Student: The target is a DUF4326 domain-containing protein: MSMPQRIQLRRSAGWRKPEGAISVARPGRWGNPFKVVCAGTEPGLFSRRRERVWTVEGPGTFFQDTGTHEWAATYAVRLYRRWLLGSMKRVEDLVPLLRGHDLCCWCRLDAPCHADVLLELANQKEI

The starting design is a 65-residue minibinder: MKRRIPFVRIRFNKKKGIYKIRVWVFTLDEEGNLSLEMFVIEKMPKEDFSLEKVVRRTLETLELT

Computed backbone of the complex, before any changes:
Amino acid sequence: MSMPQRIQLRRSAGWRKPEGAISVARPGRWGNPFKVVCAGTEPGLFSRRRERVWTVEGPGTFFQDTGTHEWAATYAVRLYRRWLLGSMKRVEDLVPLLRGHDLCCWCRLDAPCHADVLLELANQKEI
Amino acid sequence: MKRRIPFVRIRFNKKKGIYKIRVWVFTLDEEGNLSLEMFVIEKMPKEDFSLEKVVRRTLETLELT
Repeated sequence: MSMPQRIQLRRSAGWRKPEGAISVARPGRWGNPFKVVCAGTEPGLFSRRRERVWTVEGPGTFFQDTGTHEWAATYAVRLYRRWLLGSMKRVEDLVPLLRGHDLCCWCRLDAPCHADVLLELANQKEI
Repeated sequence: MKRRIPFVRIRFNKKKGIYKIRVWVFTLDEEGNLSLEMFVIEKMPKEDFSLEKVVRRTLETLELT
């Protein structure tokens, strides 16, 4: 038996979502409400050029921290986990609907993605 | 095994009364090469500043890598 996996959605011709996989990309009920957005630029560490910095916007955030895109993307997933776990309805009624399904999103497979949170929570083993 | 190395810089802006804290996390590979994994910038009003918070941010950023 293989574990449910994260699958990257593709726009290439001929690509189709595998049967039984569920999209968790925005828009939709499974989308991550915490979006990575550009927050301007800051001086680079080793470069004369300014670098883009990123932040996270979403429900209940008054967040002013900025950083690399990787930092922001990772933090957006952490916020998603907290937001998801903070709702009994989402944890008990909605997340179990994903049990056993591969989950699709646009994120690269080597990048942070809220689909990993959903896979973990939907497929937990009980002791 | 790769090692994670944090660097921290703290600057104070007198006009705004705000500390700017920058945390970098680098990876040191087995060949001695450093590469940047990520950084975060946090602004903290003078009234809210403490070294404990800087250490906590540093540890949190390390944990994200």

Where do they meet?

Tutor: Binder strand 3 forms backbone hydrogen bonds with target loop residues Thr66 and Thr68. Strand 2 faces target Glu42, Leu45 and Phe46, while helix 1 reaches target Asp65 and the helix bearing Trp71, Thr74 and Arg78. All structures and binding changes here are predicted, not measured.

Student: Binder Arg22 forms a salt bridge with target Glu42, and the binder's own Glu42 lies against target Asp65. Do Arg22Ala and Glu42Leu raise, lower or preserve binding?

Tutor: They lower predicted binding, and no reliable pose emerges. Losing the bridge may outweigh removing a repulsion.

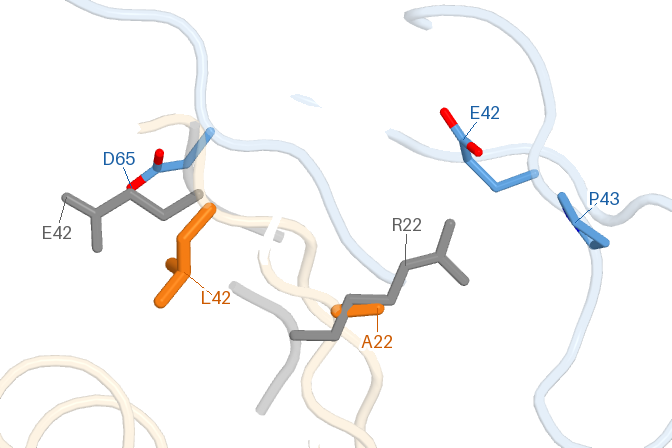
Arg22Ala and Glu42Leu near target Glu42 and Asp65, with old side chains gray, new ones orange and target residues blue. In every panel, a dashed line is a polar contact in that particular model; some don't hold up in repeat predictions, and the text doesn't count them.

Student: Val40 in strand 3 rests on target Trp71. Would Val40Trp be a step backward?

Tutor: Yes, modelled binding worsens. The binder's placement becomes uncertain; tryptophan may be too bulky here.

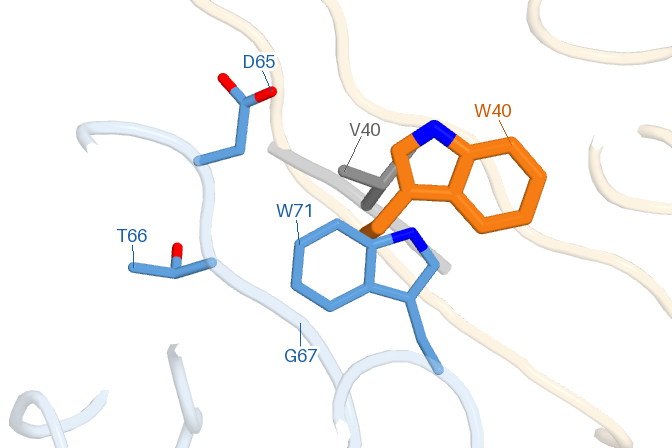
Val40Trp near target Thr66 and Trp71.

Student: Phe7 in strand 1 has no steady partner, and binder Glu42 adjoins target Asp65. Is Phe7Leu with Glu42Phe a gain-of-binding variant?

Tutor: Yes, it gains predicted binding and becomes the parent sequence. Leu7 meets target Leu45, and Phe42 contacts target Asp65 without like-charge repulsion. Either mutation could be responsible.

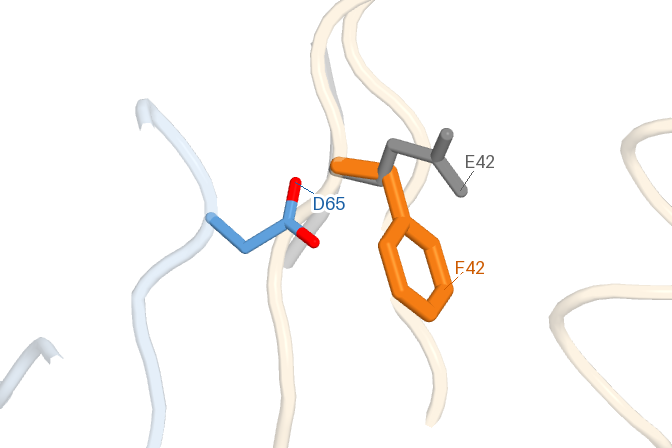
Glu42Phe beside target Asp65.

Student: Lys43 in strand 3 grazes target Gln64 and Asp65; helical Leu64 contacts target Thr74, Tyr75 and Arg78. Are Lys43Leu and Leu64Glu favourable?

Tutor: No, the prediction is strongly unfavourable, with no dependable pose. Putting charge where leucine packed may be costly.

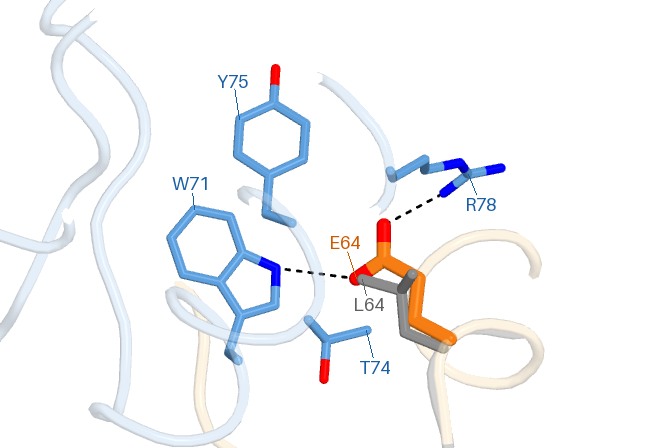
Leu64Glu near target Thr74, Tyr75 and Arg78.

Student: From those same contacts, what do Lys43Glu and Leu64Gln do to binding?

Tutor: They lower it sharply in the model. Gln64 hydrogen-bonds to target Trp71, and Glu43 brushes target Asp65. Lost hydrophobicity and adjacent negative charges could both contribute.

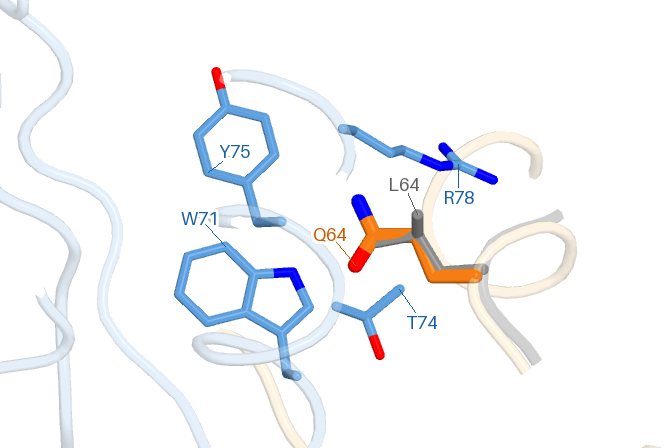
Leu64Gln near target Trp71, Thr74 and Arg78.

Student: Trp24 in strand 2 touches target Leu45; Met38 in strand 3 touches target Trp71 and Thr74. Would Trp24Tyr with Met38Asp be a setback?

Tutor: Yes, predicted binding worsens. Tyr24 keeps its contact. Asp38 hydrogen-bonds to target Thr68 but approaches target Glu70, which probably repels it.

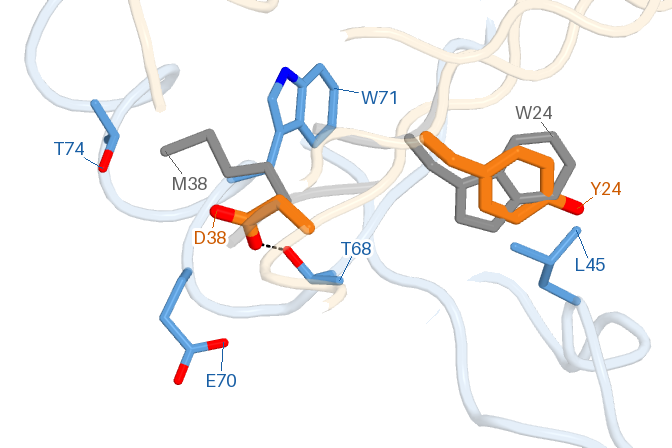
Trp24Tyr and Met38Asp near target Leu45, Thr68 and Glu70.

Student: Phe39 in strand 3 lies against target Val53 and Thr68, and helical Glu60 skims target Arg78. Do Phe39Tyr and Glu60Asn gain binding?

Tutor: No, the computed effect is about neutral, so the parent sequence stays. Contacts with target Val53 and Arg78 fade at these positions, suggesting they contribute little, while the bonds to target Thr68 persist.

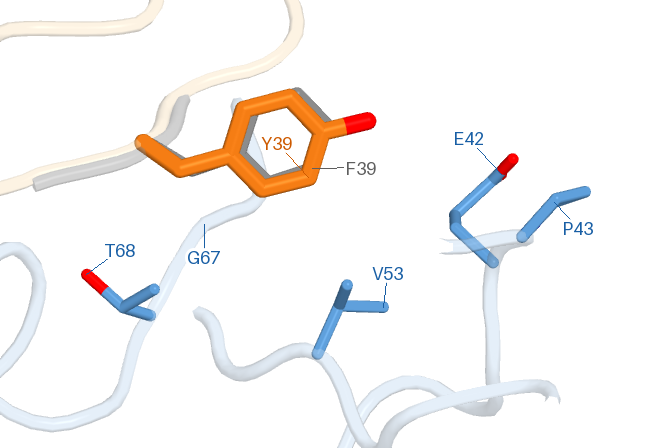
Phe39Tyr near target Val53 and Thr68.

Student: Is Met38Asp with Phe39Trp favourable, replacing the side chains on target Trp71 and Val53?

Tutor: No, it is predicted to be very unfavourable. Both replacements still make contacts, but position 39 loses one hydrogen bond to target Thr68, and binder Arg22 loses its salt bridge. Charge and bulk may both disturb the strand.

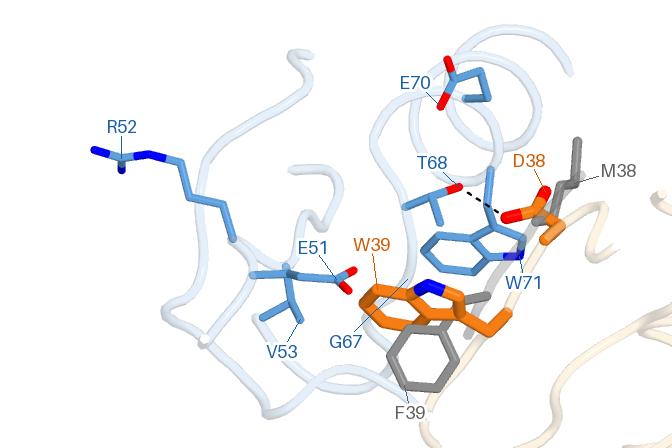
Met38Asp and Phe39Trp near target Val53, Thr68 and Trp71.

Student: On the binder helix, Arg57 forms a salt bridge with target Asp65, and Glu63 with target Arg78. How do Arg57Tyr and Glu63Gly affect binding?

Tutor: They lower predicted binding. Both bridges vanish, though the Gly63 backbone bonds to target Arg78. Either loss could matter, and glycine may loosen the helix.

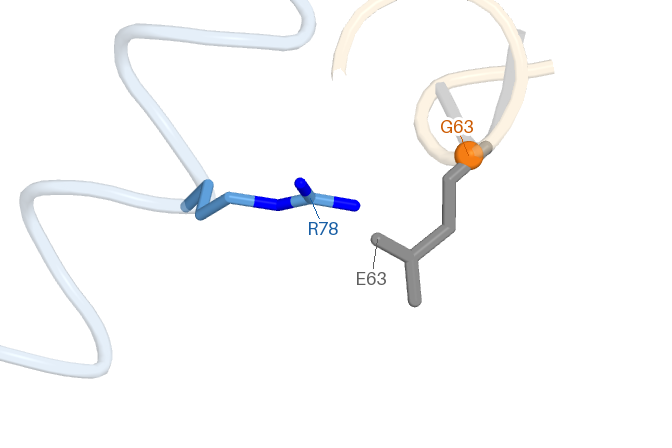
Glu63Gly beside target Arg78.

Student: Lys43 only grazes the target, whereas Glu63 has that bridge. Would Lys43Arg with Glu63Leu be a step backward?

Tutor: No, in the model it is more like standing still. Arg43 pairs with target Glu42 and bonds to the backbone of target Gln64, while Leu63 gives up its bridge. The effects may cancel, or both be small.

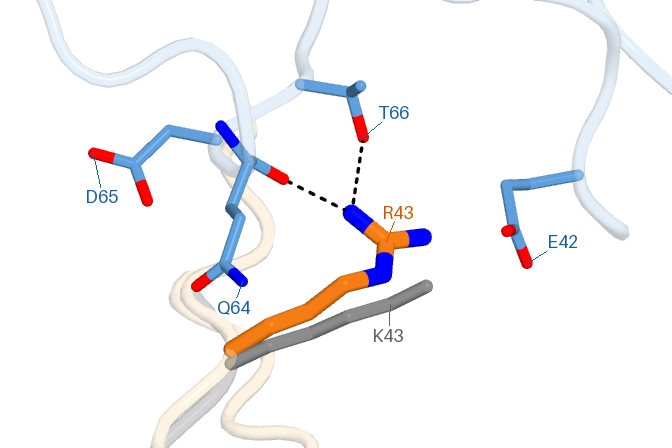
Lys43Arg near target Glu42 and Gln64.

Student: Phe26 in strand 2 contacts target Leu45, and Glu60 skims target Arg78. Do Phe26Tyr and Glu60Arg bring a gain?

Tutor: No, a predicted loss. Tyr26 keeps its contact, Arg60 finds no steady partner, and binder Phe39 loses a bond to target Thr68. The contacts do not reveal which mutation is responsible.

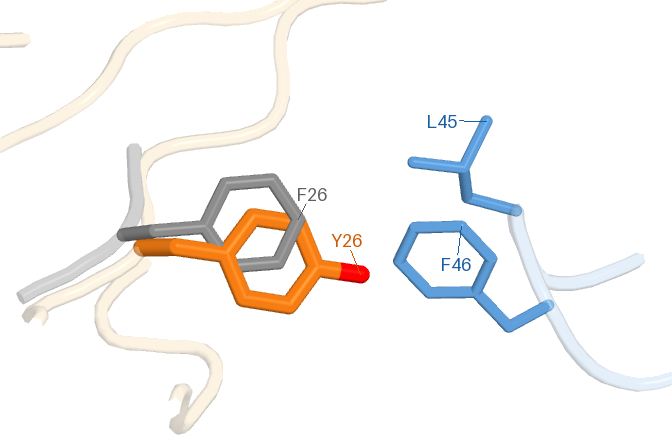
Phe26Tyr near target Leu45 and Phe46.

Student: Is Glu63Ala alone favourable, given the glutamate's pairing with target Arg78?

Tutor: It is predicted to be neither favourable nor harmful. Alanine hardly reaches that arginine, so the bridge seems dispensable.

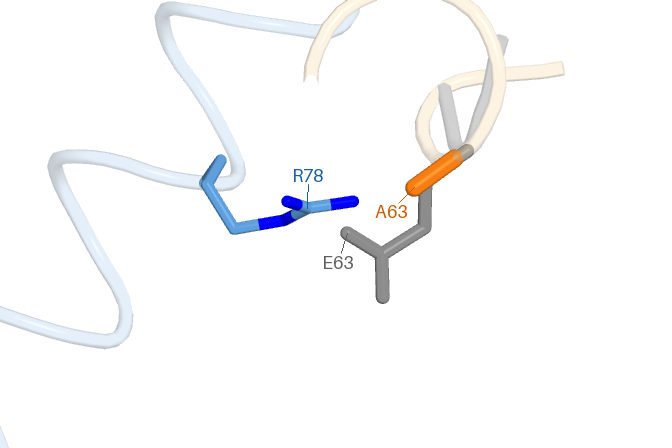
Glu63Ala beside target Arg78.

Student: Arg57 pairs with target Asp65. Does Arg57Asn raise, lower or preserve binding?

Tutor: It lowers computed binding. Asn57 has no lasting contact, and binder Leu64 slips off target Tyr75. Of the helix's two bridges, this one appears to matter more.

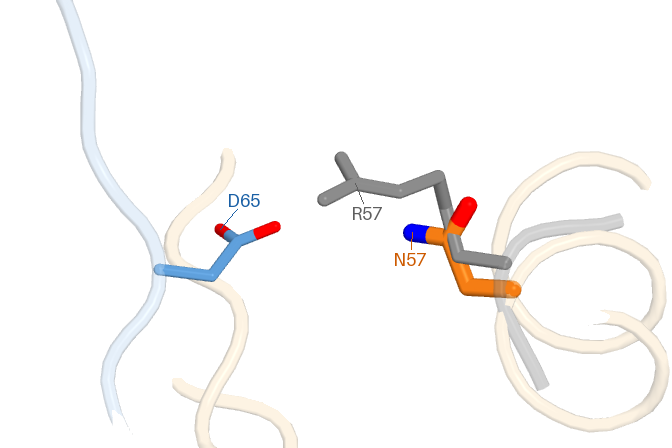
Arg57Asn beside target Asp65.

Student: Met38 and Val40 both lean on target Trp71. Would Met38Asp with Val40Phe set the binder back?

Tutor: Yes, predicted binding worsens greatly, leaving no trustworthy pose. Charge and crowding may spoil this patch, although these rounds never isolate Met38Asp.

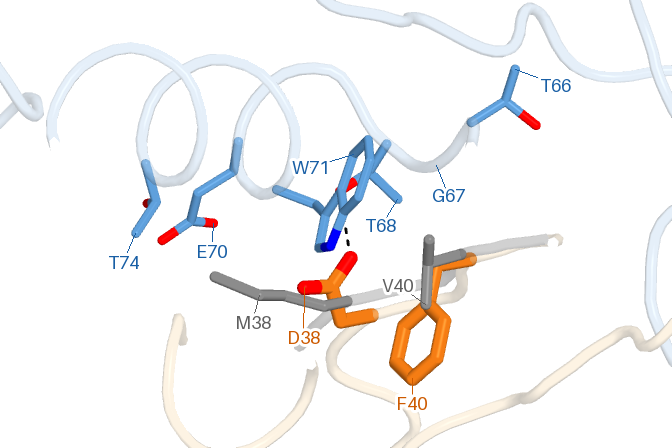
Met38Asp and Val40Phe near target Glu70, Trp71 and Thr74.

Student: Phe26 sits against target Leu45. Should Phe26Arg count as a gain of binding?

Tutor: Yes, a predicted gain, making this the parent sequence. Arg26 has no steady contact, but binder Leu7 and Trp24 reach target Phe46, and binder Arg22 trades its bridge for the backbone of target Pro43. The benefit may be indirect.

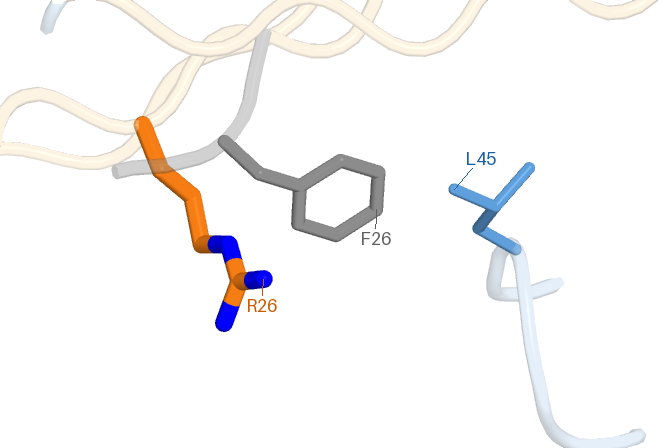
Phe26Arg beside target Leu45.

Student: Arg26 lacks a partner, and Phe39 now touches target Glu51, Val53, Gly67 and Thr68. Are Arg26Phe and Phe39Ala favourable?

Tutor: Yes, the prediction is favourable, and both enter the parent sequence. Phe26 regains target Leu45, and Ala39 keeps both backbone bonds to target Thr68. Only Phe39Ala separates this from the round-three design, so it accounts for the net improvement, perhaps by letting the strand settle.

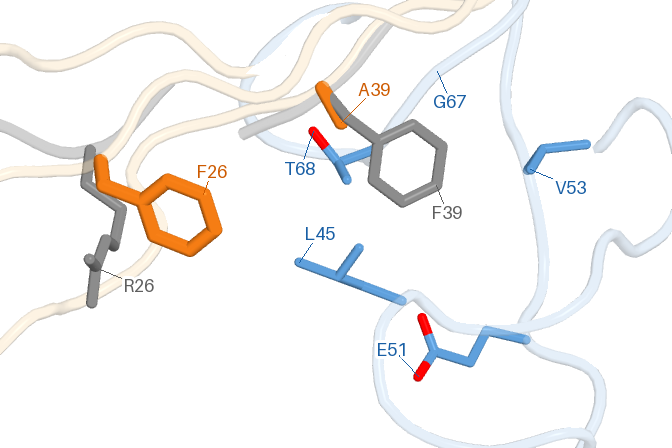
Arg26Phe and Phe39Ala near target Leu45, Val53 and Thr68.

Student: Leu7 touches target Leu45, and Ala39 bonds to target Thr68. Which way do Leu7Lys and Ala39Ile move binding?

Tutor: They lower it steeply in the prediction. Ile39 reaches target Leu45, while binder Lys7, Trp24 and Phe26 are all off it, suggesting a disrupted hydrophobic cluster.

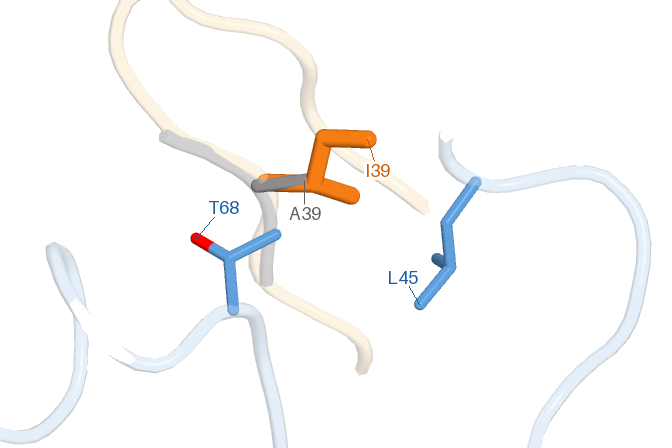
Ala39Ile near target Leu45 and Thr68.

Student: Arg22 bonds to target Pro43; Ile41 in strand 3 touches target Glu42 and pairs backbones with target Thr66. Would Arg22Trp with Ile41Ser be a step backward?

Tutor: No, expected binding stays about level. Trp22 hydrogen-bonds to target Glu42, and Ser41 adds a bond to target Thr66, possibly offsetting the lost contacts.

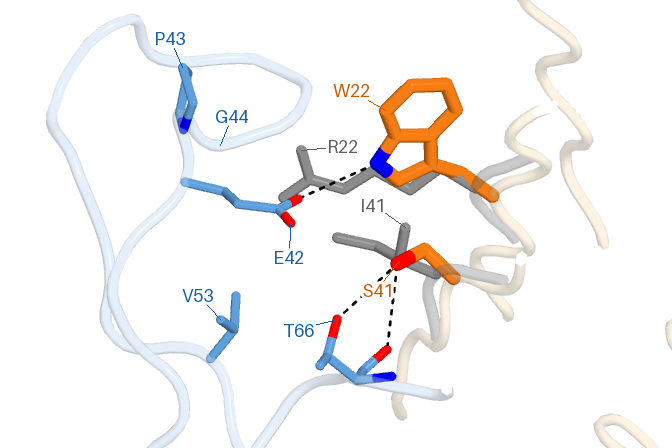
Arg22Trp and Ile41Ser near target Glu42, Pro43 and Thr66.

Student: Leu64 rests on target Thr74 and Arg78. Does Leu64Gln alone gain binding?

Tutor: No, it loses predicted binding. Gln64 lies against target Tyr75 and Arg78, but a polar amide probably suits this surface less than leucine does.

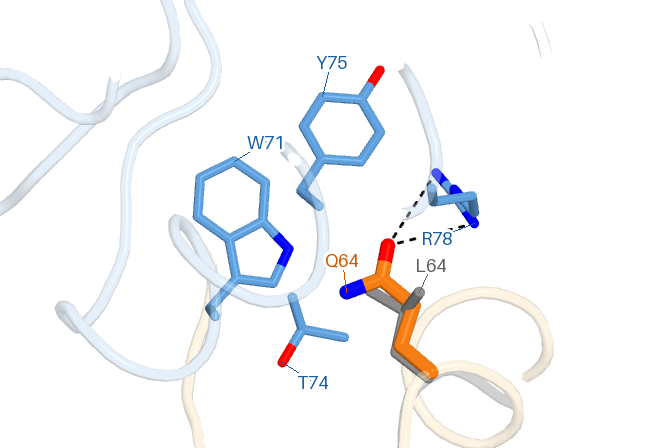
Leu64Gln near target Thr74, Tyr75 and Arg78.

Student: Which design ranks best overall?

Tutor: The one carrying Phe7Leu, Phe39Ala and Glu42Phe, predicted to bind far better than the start: MKRRIPLVRIRFNKKKGIYKIRVWVFTLDEEGNLSLEMAVIFKMPKEDFSLEKVVRRTLETLELT

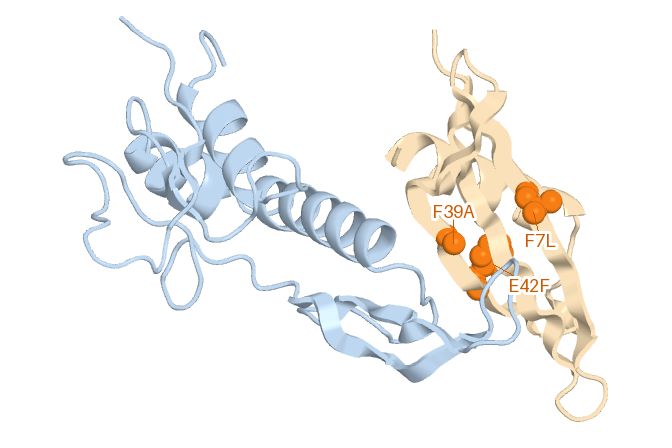
The final complex, with the target pale blue, the binder pale orange and side chains that differ from the start as orange spheres.

Student: What does this target want from a binder?

Tutor: The predictions favour a strand whose backbone at positions 39 and 41 pairs with target Thr68 and Thr66, with little alanine at 39. Around it they favour hydrophobic side chains: Met38 and compact Val40 on target Trp71, Leu64 on target Thr74 and Arg78, and Leu7 and Trp24 on target Leu45. Near target Asp65, they prefer binder Arg57 and probably an uncharged residue at binder position 42. Position 26 accepts phenylalanine or arginine, and 63 can spare its charge. They argue against bulk at 40, polarity at 64, losing arginine at 57 and, from paired mutations only, aspartate at 38.